Interviewer: The target is an AsnC/Lrp ligand binding domain-containing transcription regulator from unclassified Theionarchaea, possibly just one domain of it: MGFVAKCFENVHEILGIKIEPGAEEPIKKELKKFPEVAAVYVSLGEYDIIALLTIEDSRELADFVSEKVRTLKGVKDTTTTLIRK

The starting binder is an antibody Fv: VH: QVQLVQSGAEVKKPGASVKVSCKASGYNFTKYVIHWVRQAPGQGLEWMGWIFPDSGRTNYTQMFQGRVTMTRDTSISTAYMEVSRLRSDDTAVYYCARDRSYKSPSYGLGVWGKGTTVTVSS VL: QSALTQPPSASGSPGQSVTISCTGTSSDVDDLDSISWYQQHPGKAPKLMIYEVSKRPSGVPDRFSGSKSGNTASLTVSGLQAEDEADYYCSSALDGGRYVFGGGTKLTVL

In silico complex, binder last:
Amino acid sequence: MGFVAKCFENVHEILGIKIEPGAEEPIKKELKKFPEVAAVYVSLGEYDIIALLTIEDSRELADFVSEKVRTLKGVKDTTTTLIRK
Amino acid sequence: QVQLVQSGAEVKKPGASVKVSCKASGYNFTKYVIHWVRQAPGQGLEWMGWIFPDSGRTNYTQMFQGRVTMTRDTSISTAYMEVSRLRSDDTAVYYCARDRSYKSPSYGLGVWGKGTTVTVSS
Amino acid sequence: QSALTQPPSASGSPGQSVTISCTGTSSDVDDLDSISWYQQHPGKAPKLMIYEVSKRPSGVPDRFSGSKSGNTASLTVSGLQAEDEADYYCSSALDGGRYVFGGGTKLTVL
């Protein structure tokens, strides 16, 4: 299995983030430091940033998105996709 | 007033376990990660891991994986850190600490307990 | 070895300024935007003096200042006083809510 496979077994959500132009790197840097966040990618397509989240509880998820992500300067919108287990 | 109050000093033999408590007051315990940091005599600060009290999720430094267990009891706003299979080089002061803010990524440990001295000797 | 390197000691006379460096030695700490500084007197818990490179928590005197340039962060203590004699640690936030500490610098006031 290895270290990399073990890191992603705790992922429960994919968070798609739309941002203001030019905010990619500042937002990626902030997101990577949250304990709720396993990985962050600057993406091409529908979303500008994809974050992998490790949150099991739905109330904790709602609070994280509303209080910590949507409040970051340059974040325009978020879409949460739950990973079926 | 925000405080972290830690349990008293412990003396243990090699092979034993120790469990240190950290009681929080003056803030919403479930909103902030609790970090554990240790300091061997005459040495620097060493980050051990964190626990998020809301969910109980933890993250341990690789060196302590398999020997450290962090837990909490939200009904009494208390975090716990247990080190098993103690060795003499686990002798240290063990601190609990809280991030200065829960809305920002981890940018500094703003609140510290006074530390718990754990001595491991035969 | 820590990903943050500090000199083991620094010194200055009362009233002077001293700067303590903290150099990132790995890719995990190469931007230093999350550097914090802690003061620790013997037998006491660390105290947060600087966060986010240059910000002071309430109650920290303005003679403590922080900056960065390249992969090196600096803590400057101006107007040195005897009470500033302590150990000083830099620290950086890492991914996943983790922290790393520098090895510490013993500041002596001569």
């Amino acid at each position: 299995m290895g270290f990399v496979a073990k890191c992603f077994e705790n992922v429960h959500e994919i968070l798609g983030i739309k941002i203001e132009p030019g905010a990619e790197e500042p937002i990626k840097k902030e997101l990577k430091k949250f304990p709720e966040v396993a990985a962050v990618y600057v993406s091409l397509g529908e979303y500008d940033i994809i974050a992998l989240l490790t949150i099991e509880d739905s109330r904790e998820l709602a609070d994280f998105v509303s209080e910590k992500v949507r409040t970051l300067k340059g974040v325009k919108d978020t879409t949460t996709t739950l990973i079926r287990k | 007033q925000v405080q972290l109050v830690q349990s008293g000093a412990e003396v243990k033999k090699p092979g034993a376990s120790v469990k240190v408590s950290c009681k929080a007051s003056g803030y919403n315990f479930t909103k902030y990660v609790i970090h554990w940091v240790r300091q061997a005599p005459g040495q620097g600060l060493e980050w051990m891991g964190w626990i998020f009290p809301d969910s109980g999720r933890t993250n341990y430094t690789q060196m302590f994986q398999g020997r450290v267990t962090m837990t909490r009891d939200t009904s009494i706003s208390t975090a716990y850190m247990e080190v098993s299979r103690l060795r003499s080089d686990d002798t240290a002061v063990y601190y609990c600490a809280r991030d200065r803010s829960y809305k920002s990524p981890s940018y500094g440990l703003g609140v510290w307990g006074k530390g718990t001295t754990v001595t491991v000797s035969s | 070895q820590s990903a943050l390197t500090q000199p083991p000691s620094a010194s200055g006379s009362p009233g002077q300024s001293v700067t303590i460096s903290c150099t990132g030695t790995s890719s995990d700490v190469d931007d230093l935007d999350s550097i914090s500084w802690y003061q620790q007197h013997p037998g006491k818990a660390p105290k947060l003096m600087i966060y986010e490179v240059s910000k002071r928590p309430s109650g920290v005197p303005d003679r403590f200042s922080g900056s960065k340039s390249g992969n090196t962060a600096s803590l400057t203590v101006s107007g040195l006083q005897a009470e500033d004699e302590a150990d000083y640690y830099c620290s950086s936030a890492l991914d996943g809510g983790r922290y790393v500490f520098g090895g510490g610098t013993k500041l002596t006031v001569l």

How does it sit?

Designer: Numbering is sequential along each chain, with H: and L: marking the antibody's heavy and light chains and target residues left unprefixed. H:Lys31 forms salt bridges with Asp63 and Glu67, and H:Tyr102 rests against Lys68. H:Val33 and H:Trp50 cover Pro35, H:Pro105 meets Glu30, Lys33 and Phe34, and H:Asp54 lies near Glu60. L:Asp31 pairs with Lys29 and L:Asp95 with Lys32, while L:Gly96 and L:Gly97 make backbone-to-backbone hydrogen bonds with Lys32 and Lys33. All structures and binding effects here come from computation, not measurement.

Interviewer: With that as the reference, what does L:G97D do?

Designer: Predicted affinity decreases sharply, and no reliable pose emerges. Glycine probably lets CDR-L3 approach the Lys33 backbone in a way that aspartate cannot.

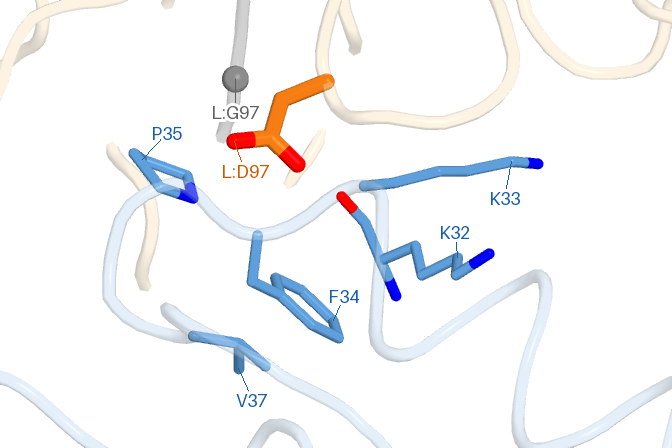
L:G97D beside Lys32, Lys33 and Pro35, with the old residue gray, the new orange and the target blue. In every panel, a dashed line is a polar contact in that particular model; the text follows the consensus of the predictions, so the two can differ.

Interviewer: And H:R57N + H:S106Q?

Designer: This is a much poorer predicted binder, with an uncertain placement. H:Arg57 only grazes Pro35, Glu36 and Thr54, and H:Ser106 has no steady partner, so the contacts don't explain the loss.

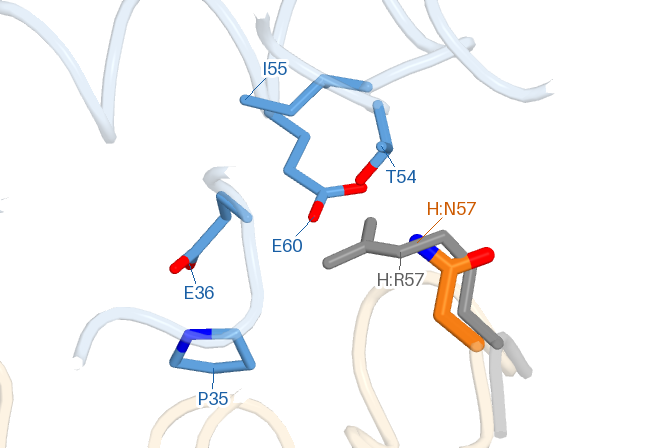
H:R57N overlaid on the reference pose near Pro35, Glu36 and Thr54.

Interviewer: What about L:D33E + L:G97S?

Designer: The pair is computed to be unfavorable, and its pose is unresolved. L:Asp33 has no stable contact, so suspicion falls on losing the glycine that bonds to Lys33, though neither mutation is isolated.

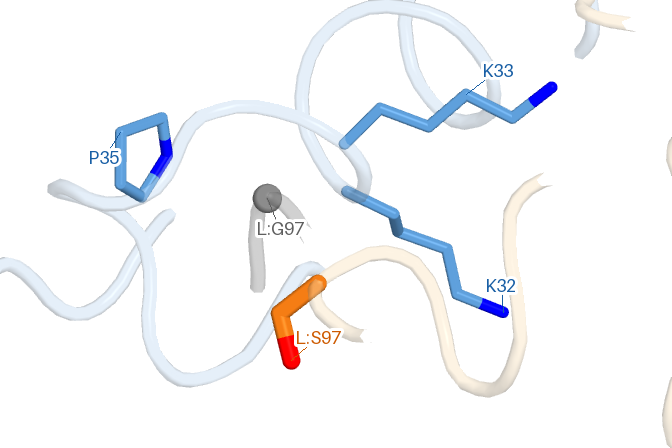
L:G97S overlaid on the reference pose near Lys32, Lys33 and Pro35.

Interviewer: How does H:K31L + H:Y102K fare?

Designer: Predicted affinity decreases greatly, leaving no trustworthy pose. Leucine cannot form salt bridges with Asp63 and Glu67, and the new lysine replaces a ring against Lys68 with a like charge. Either could hurt.

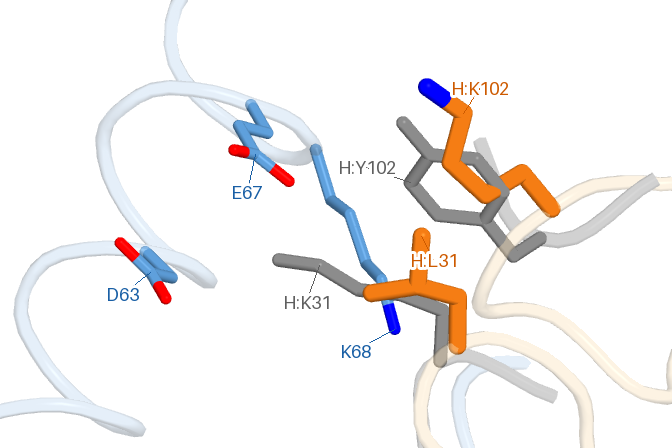
H:K31L + H:Y102K overlaid on the reference pose near Asp63, Glu67 and Lys68.

Interviewer: What happens with H:V33Y?

Designer: Predicted affinity is about the same, so the reference stays. The larger CDR-H1 side chain still covers Pro35 and adds packing and a hydrogen bond with Glu36. H:Pro105 loses its contact with Lys33, perhaps offsetting that gain.

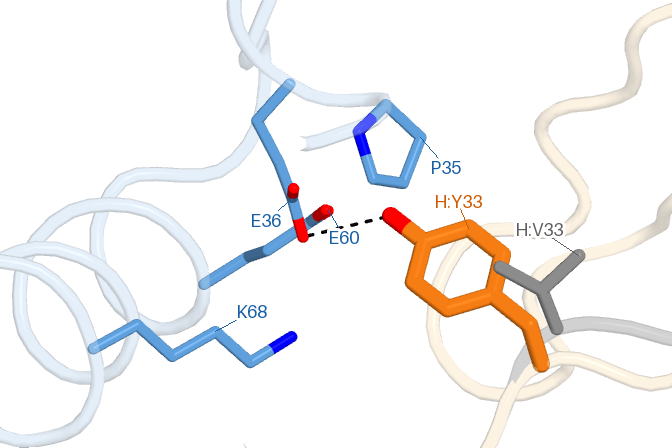
H:V33Y with Pro35 and Glu36.

Interviewer: And H:R57H + L:G96L?

Designer: That is computed to be strongly unfavorable, with no dependable pose. H:Arg57 touches the target only lightly, whereas L:Gly96 bonds to the Lys32 backbone. Leucine may crowd that close approach, though the histidine could also contribute.

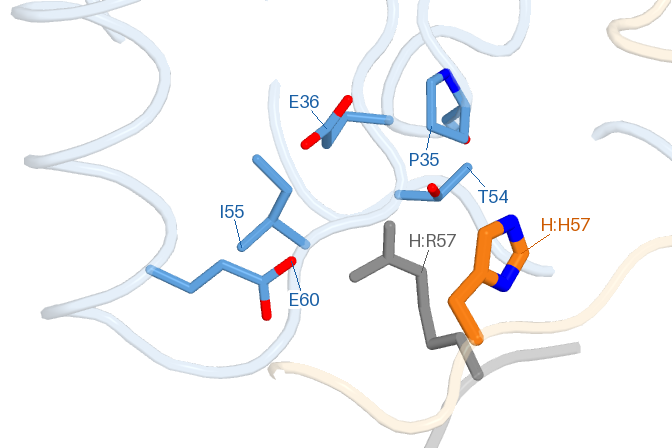
H:R57H overlaid on the reference pose near Pro35, Glu36 and Thr54.

Interviewer: What does H:W50I do?

Designer: Predicted affinity hardly moves, and the mutation is not kept. Isoleucine scarcely reaches Pro35, but neighboring H:Phe52 in CDR-H2 now packs there, plausibly standing in for the tryptophan.

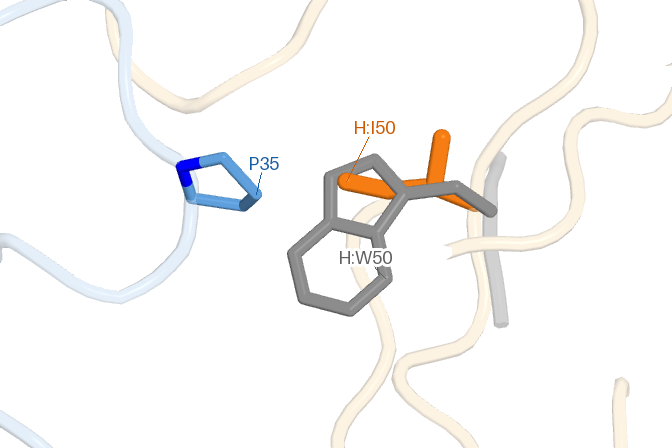
H:W50I beside Pro35.

Interviewer: And L:D95K?

Designer: It is a far poorer predicted binder and cannot be placed reliably. The aspartate lies against Lys32 and forms a salt bridge with it, so reversing the charge likely turns attraction into repulsion.

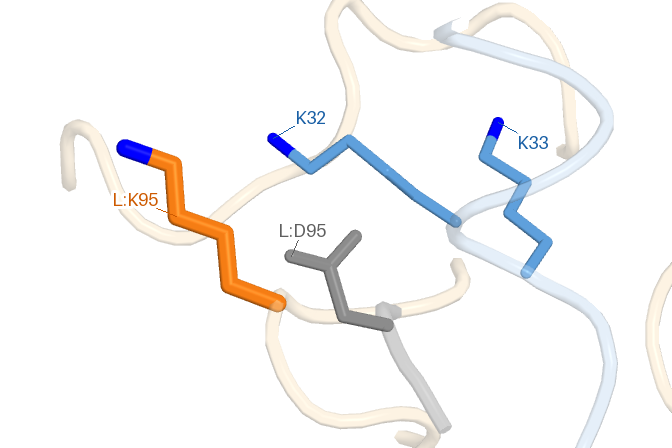
L:D95K overlaid on the reference pose near Lys32 and Lys33.

Interviewer: What about L:D31I + L:D33Y?

Designer: Predicted affinity decreases steeply, and the pose becomes uncertain. CDR-L1 gives up two acids, including the partner of Lys29. Losing that salt bridge is a plausible cause, although tyrosine's bulk may matter too.

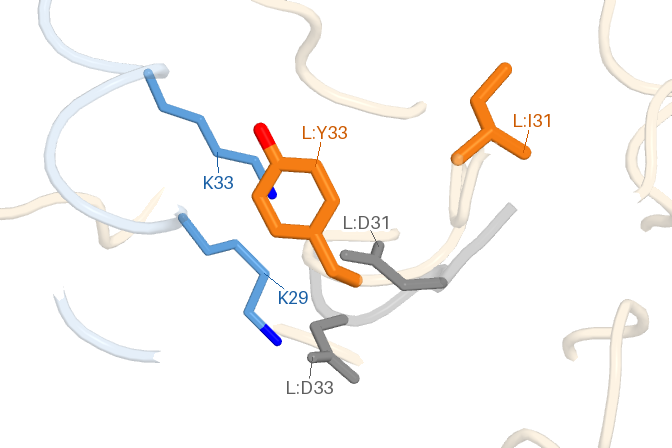
L:D31I + L:D33Y overlaid on the reference pose near Lys29 and Lys33.

Interviewer: How does H:Y107K + L:A93G compare?

Designer: It is a poorer predicted binder, without a settled pose. H:Tyr107 has no consistent contact here and L:Ala93 merely brushes Lys33, so the contacts offer little explanation.

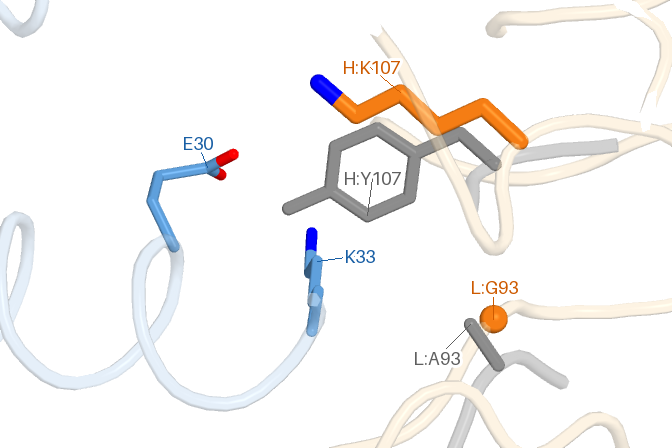
H:Y107K + L:A93G with Glu30 and Lys33.

Interviewer: And H:K31Q + L:G97D?

Designer: The combination is computed to be very unfavorable, and no clear pose forms. Glutamine lacks the charge that pairs with Asp63 and Glu67, but L:G97D is already damaging alone, so glutamine's share is unknown.

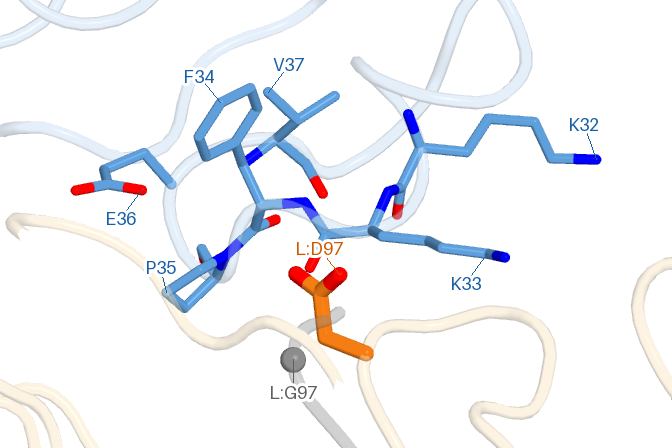
L:G97D overlaid on the reference pose near Lys32, Lys33 and Pro35.

Interviewer: What happens with H:F52S + H:D54Y?

Designer: Predicted affinity increases, and this variant becomes the reference. H:Asp54 holds a negative charge near Glu60, whereas tyrosine packs against both Asp57 and Glu60. H:Ser52 gives up only a faint touch on Glu36. Replacing repulsion with packing is the likely benefit, though the two mutations are not separated.

Elsewhere, H:Lys31 and H:Tyr102 gain packing against Asp63, and H:Tyr102 bonds to the Phe64 backbone, while H:Pro105 loses its contacts with Lys33 and Phe34.

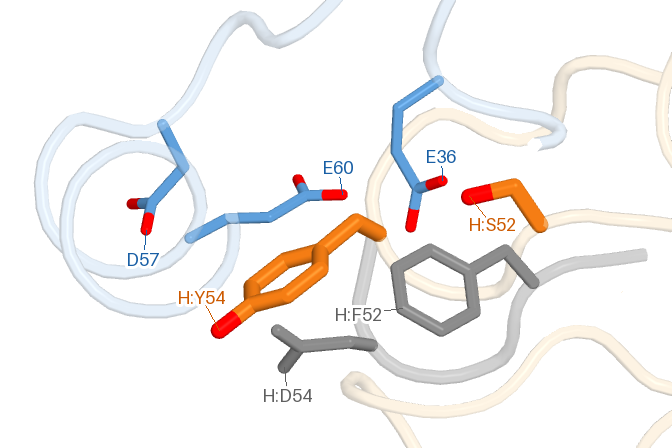
H:F52S + H:D54Y with Glu36, Asp57 and Glu60.

Interviewer: From there, what does H:R57P + H:Y107F do?

Designer: Predicted affinity is essentially unchanged, so neither is kept. In the new reference, H:Arg57 hydrogen-bonds to Thr54 and the Pro35 backbone, and H:Tyr107 to Glu30. Proline makes no lasting contact, while phenylalanine loses the Glu30 bonds but keeps packing against Lys33 and adds Phe34. Those hydrogen bonds seem dispensable, or the new packing compensates.

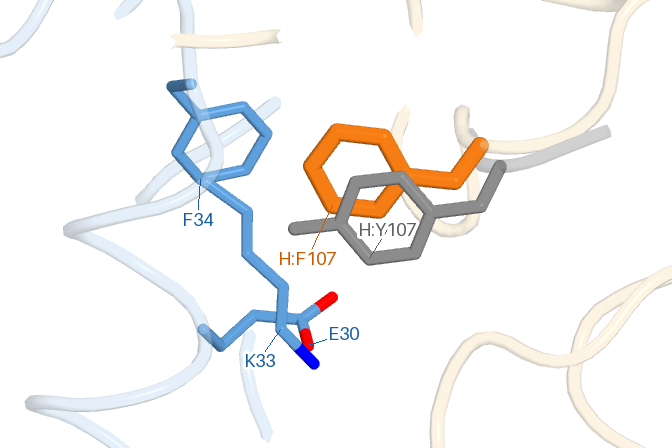
H:Y107F with Glu30, Lys33 and Phe34.

Interviewer: And L:D30S + L:L94Y?

Designer: Predicted affinity decreases. Serine loses a glancing contact with Lys29, and tyrosine skims Lys33 just as leucine does. These small changes explain little, though less negative charge near the lysines might matter.

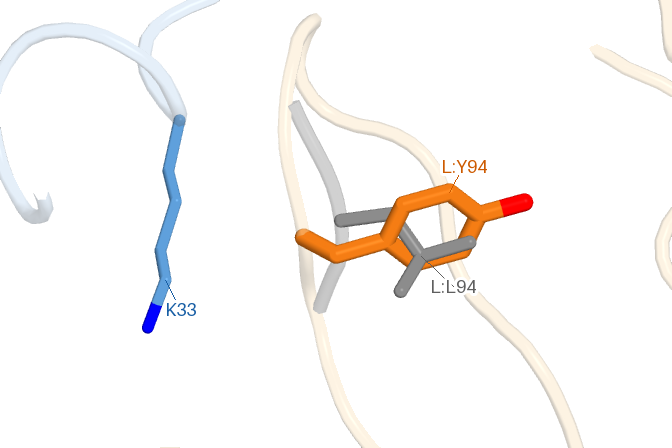
L:L94Y beside Lys33.

Interviewer: What about H:Y107E + L:G97S?

Designer: It is a much poorer predicted binder, with no convincing pose. It replaces both the tyrosine contacting Glu30 and Lys33 and the glycine bonded to the Lys33 backbone. This variant alone cannot assign the blame.

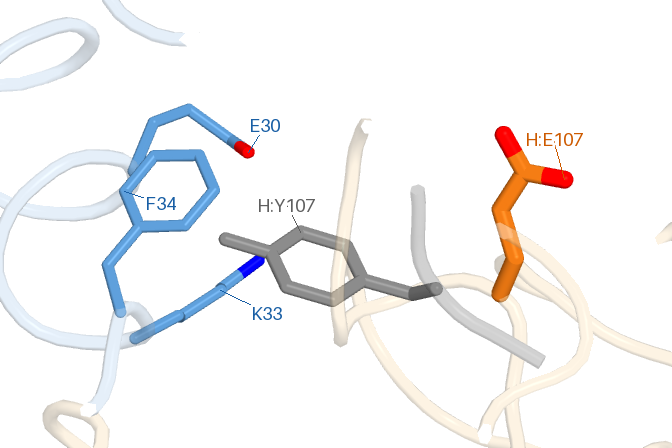
H:Y107E, from the paired variant, with Glu30, Lys33 and Phe34.

Interviewer: And H:Y107E alone?

Designer: That is computed to be favorable and becomes the reference. Glutamate holds none of tyrosine's contacts, but the pose shifts. H:Arg57 gains a salt bridge with Glu60, H:Tyr102 a hydrogen bond to Glu67, and H:Ser104 one to Glu30, while the packing against Asp63 and the Phe64 bond disappear. The benefit therefore seems indirect. The comparison also points to L:G97S as the problem in the preceding pair.

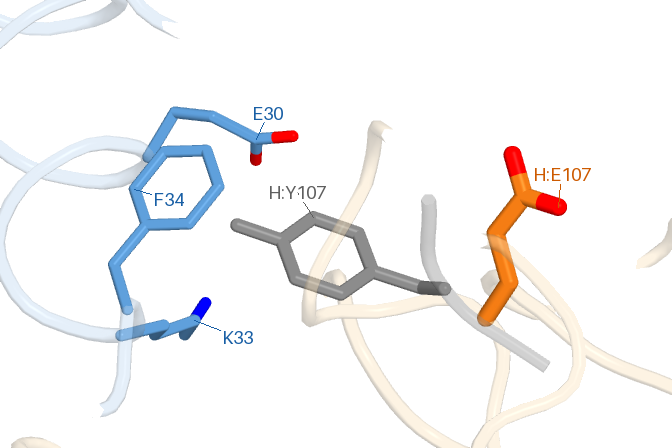
H:Y107E alone, with Glu30, Lys33 and Phe34.

Interviewer: How does H:Y102S + L:G97D fare?

Designer: Predicted affinity decreases markedly, and the placement is unreliable. Serine is probably too short to replace tyrosine against Glu67 and Lys68, but losing the glycine beside Lys33 could account for the result by itself.

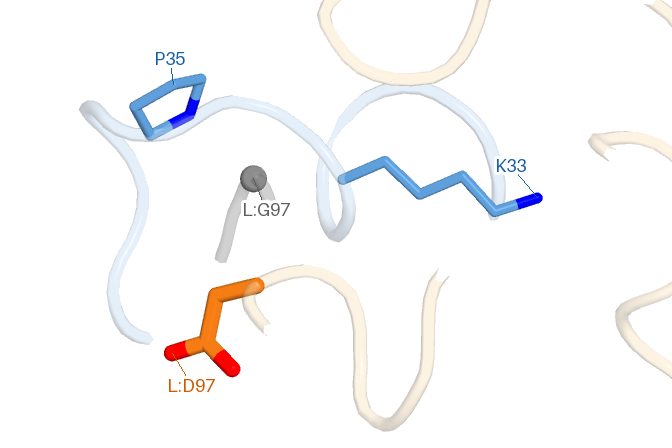
L:G97D with Lys33 and Pro35.

Interviewer: And H:Y102K + H:S104N?

Designer: This is a far poorer predicted binder. Lysine loses tyrosine's hold on Glu67 and only grazes Lys68. Asparagine loses serine's hydrogen bond to Glu30, and H:Pro105 also comes away from that residue. CDR-H3 appears to loosen at both spots, so neither mutation can be singled out.

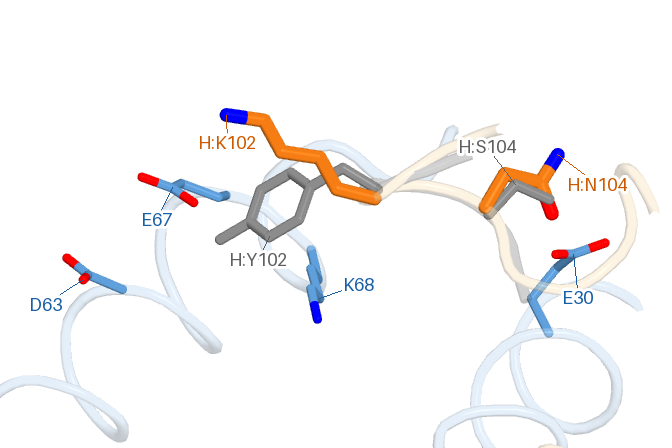
H:Y102K + H:S104N with Glu30, Glu67 and Lys68.

Interviewer: Which design is best overall?

Designer: The one carrying H:F52S + H:D54Y + H:Y107E. It is a far better predicted binder than the start, with a confidently modelled interface: VH: QVQLVQSGAEVKKPGASVKVSCKASGYNFTKYVIHWVRQAPGQGLEWMGWISPYSGRTNYTQMFQGRVTMTRDTSISTAYMEVSRLRSDDTAVYYCARDRSYKSPSEGLGVWGKGTTVTVSS VL: QSALTQPPSASGSPGQSVTISCTGTSSDVDDLDSISWYQQHPGKAPKLMIYEVSKRPSGVPDRFSGSKSGNTASLTVSGLQAEDEADYYCSSALDGGRYVFGGGTKLTVL

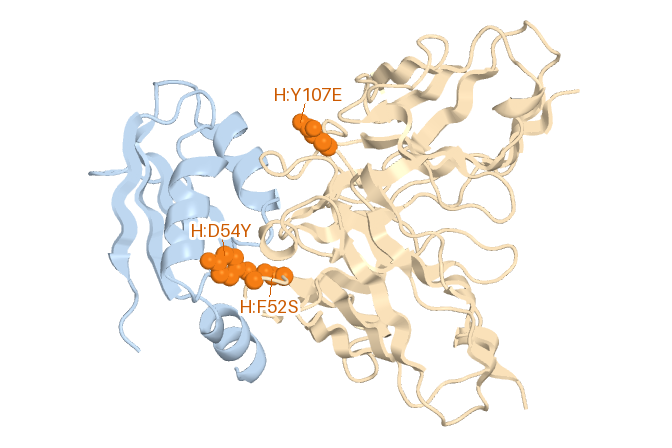
The final complex, with the target pale blue, the binder pale orange and the side chains of H:F52S + H:D54Y + H:Y107E as orange spheres.

Interviewer: So what does this target want from a binder?

Designer: The predictions favor acids facing its lysine patch: L:Asp31 and L:Asp33 at Lys29, and L:Asp95 at Lys32. Beside them, they favor L:Gly96 and L:Gly97 for backbone pairing, with the clearest evidence for L:Gly97.

The acidic stretch takes positive charges and tyrosines: H:Lys31 at Asp63 and Glu67, H:Arg57 at Glu60, H:Tyr54 at Asp57 and Glu60, and H:Tyr102 at Glu67 and Lys68. H:Ser104 and H:Pro105 hold Glu30. Pro35 takes hydrophobic cover from H:Val33 and H:Trp50, with some latitude in size, while heavy position 107 needs no direct contact.

The predictions argue against like charges facing Lys32 or Glu60, side chains on those CDR-L3 glycines, and probably losing the ring of H:Tyr102, though several of these lessons rest on paired mutations.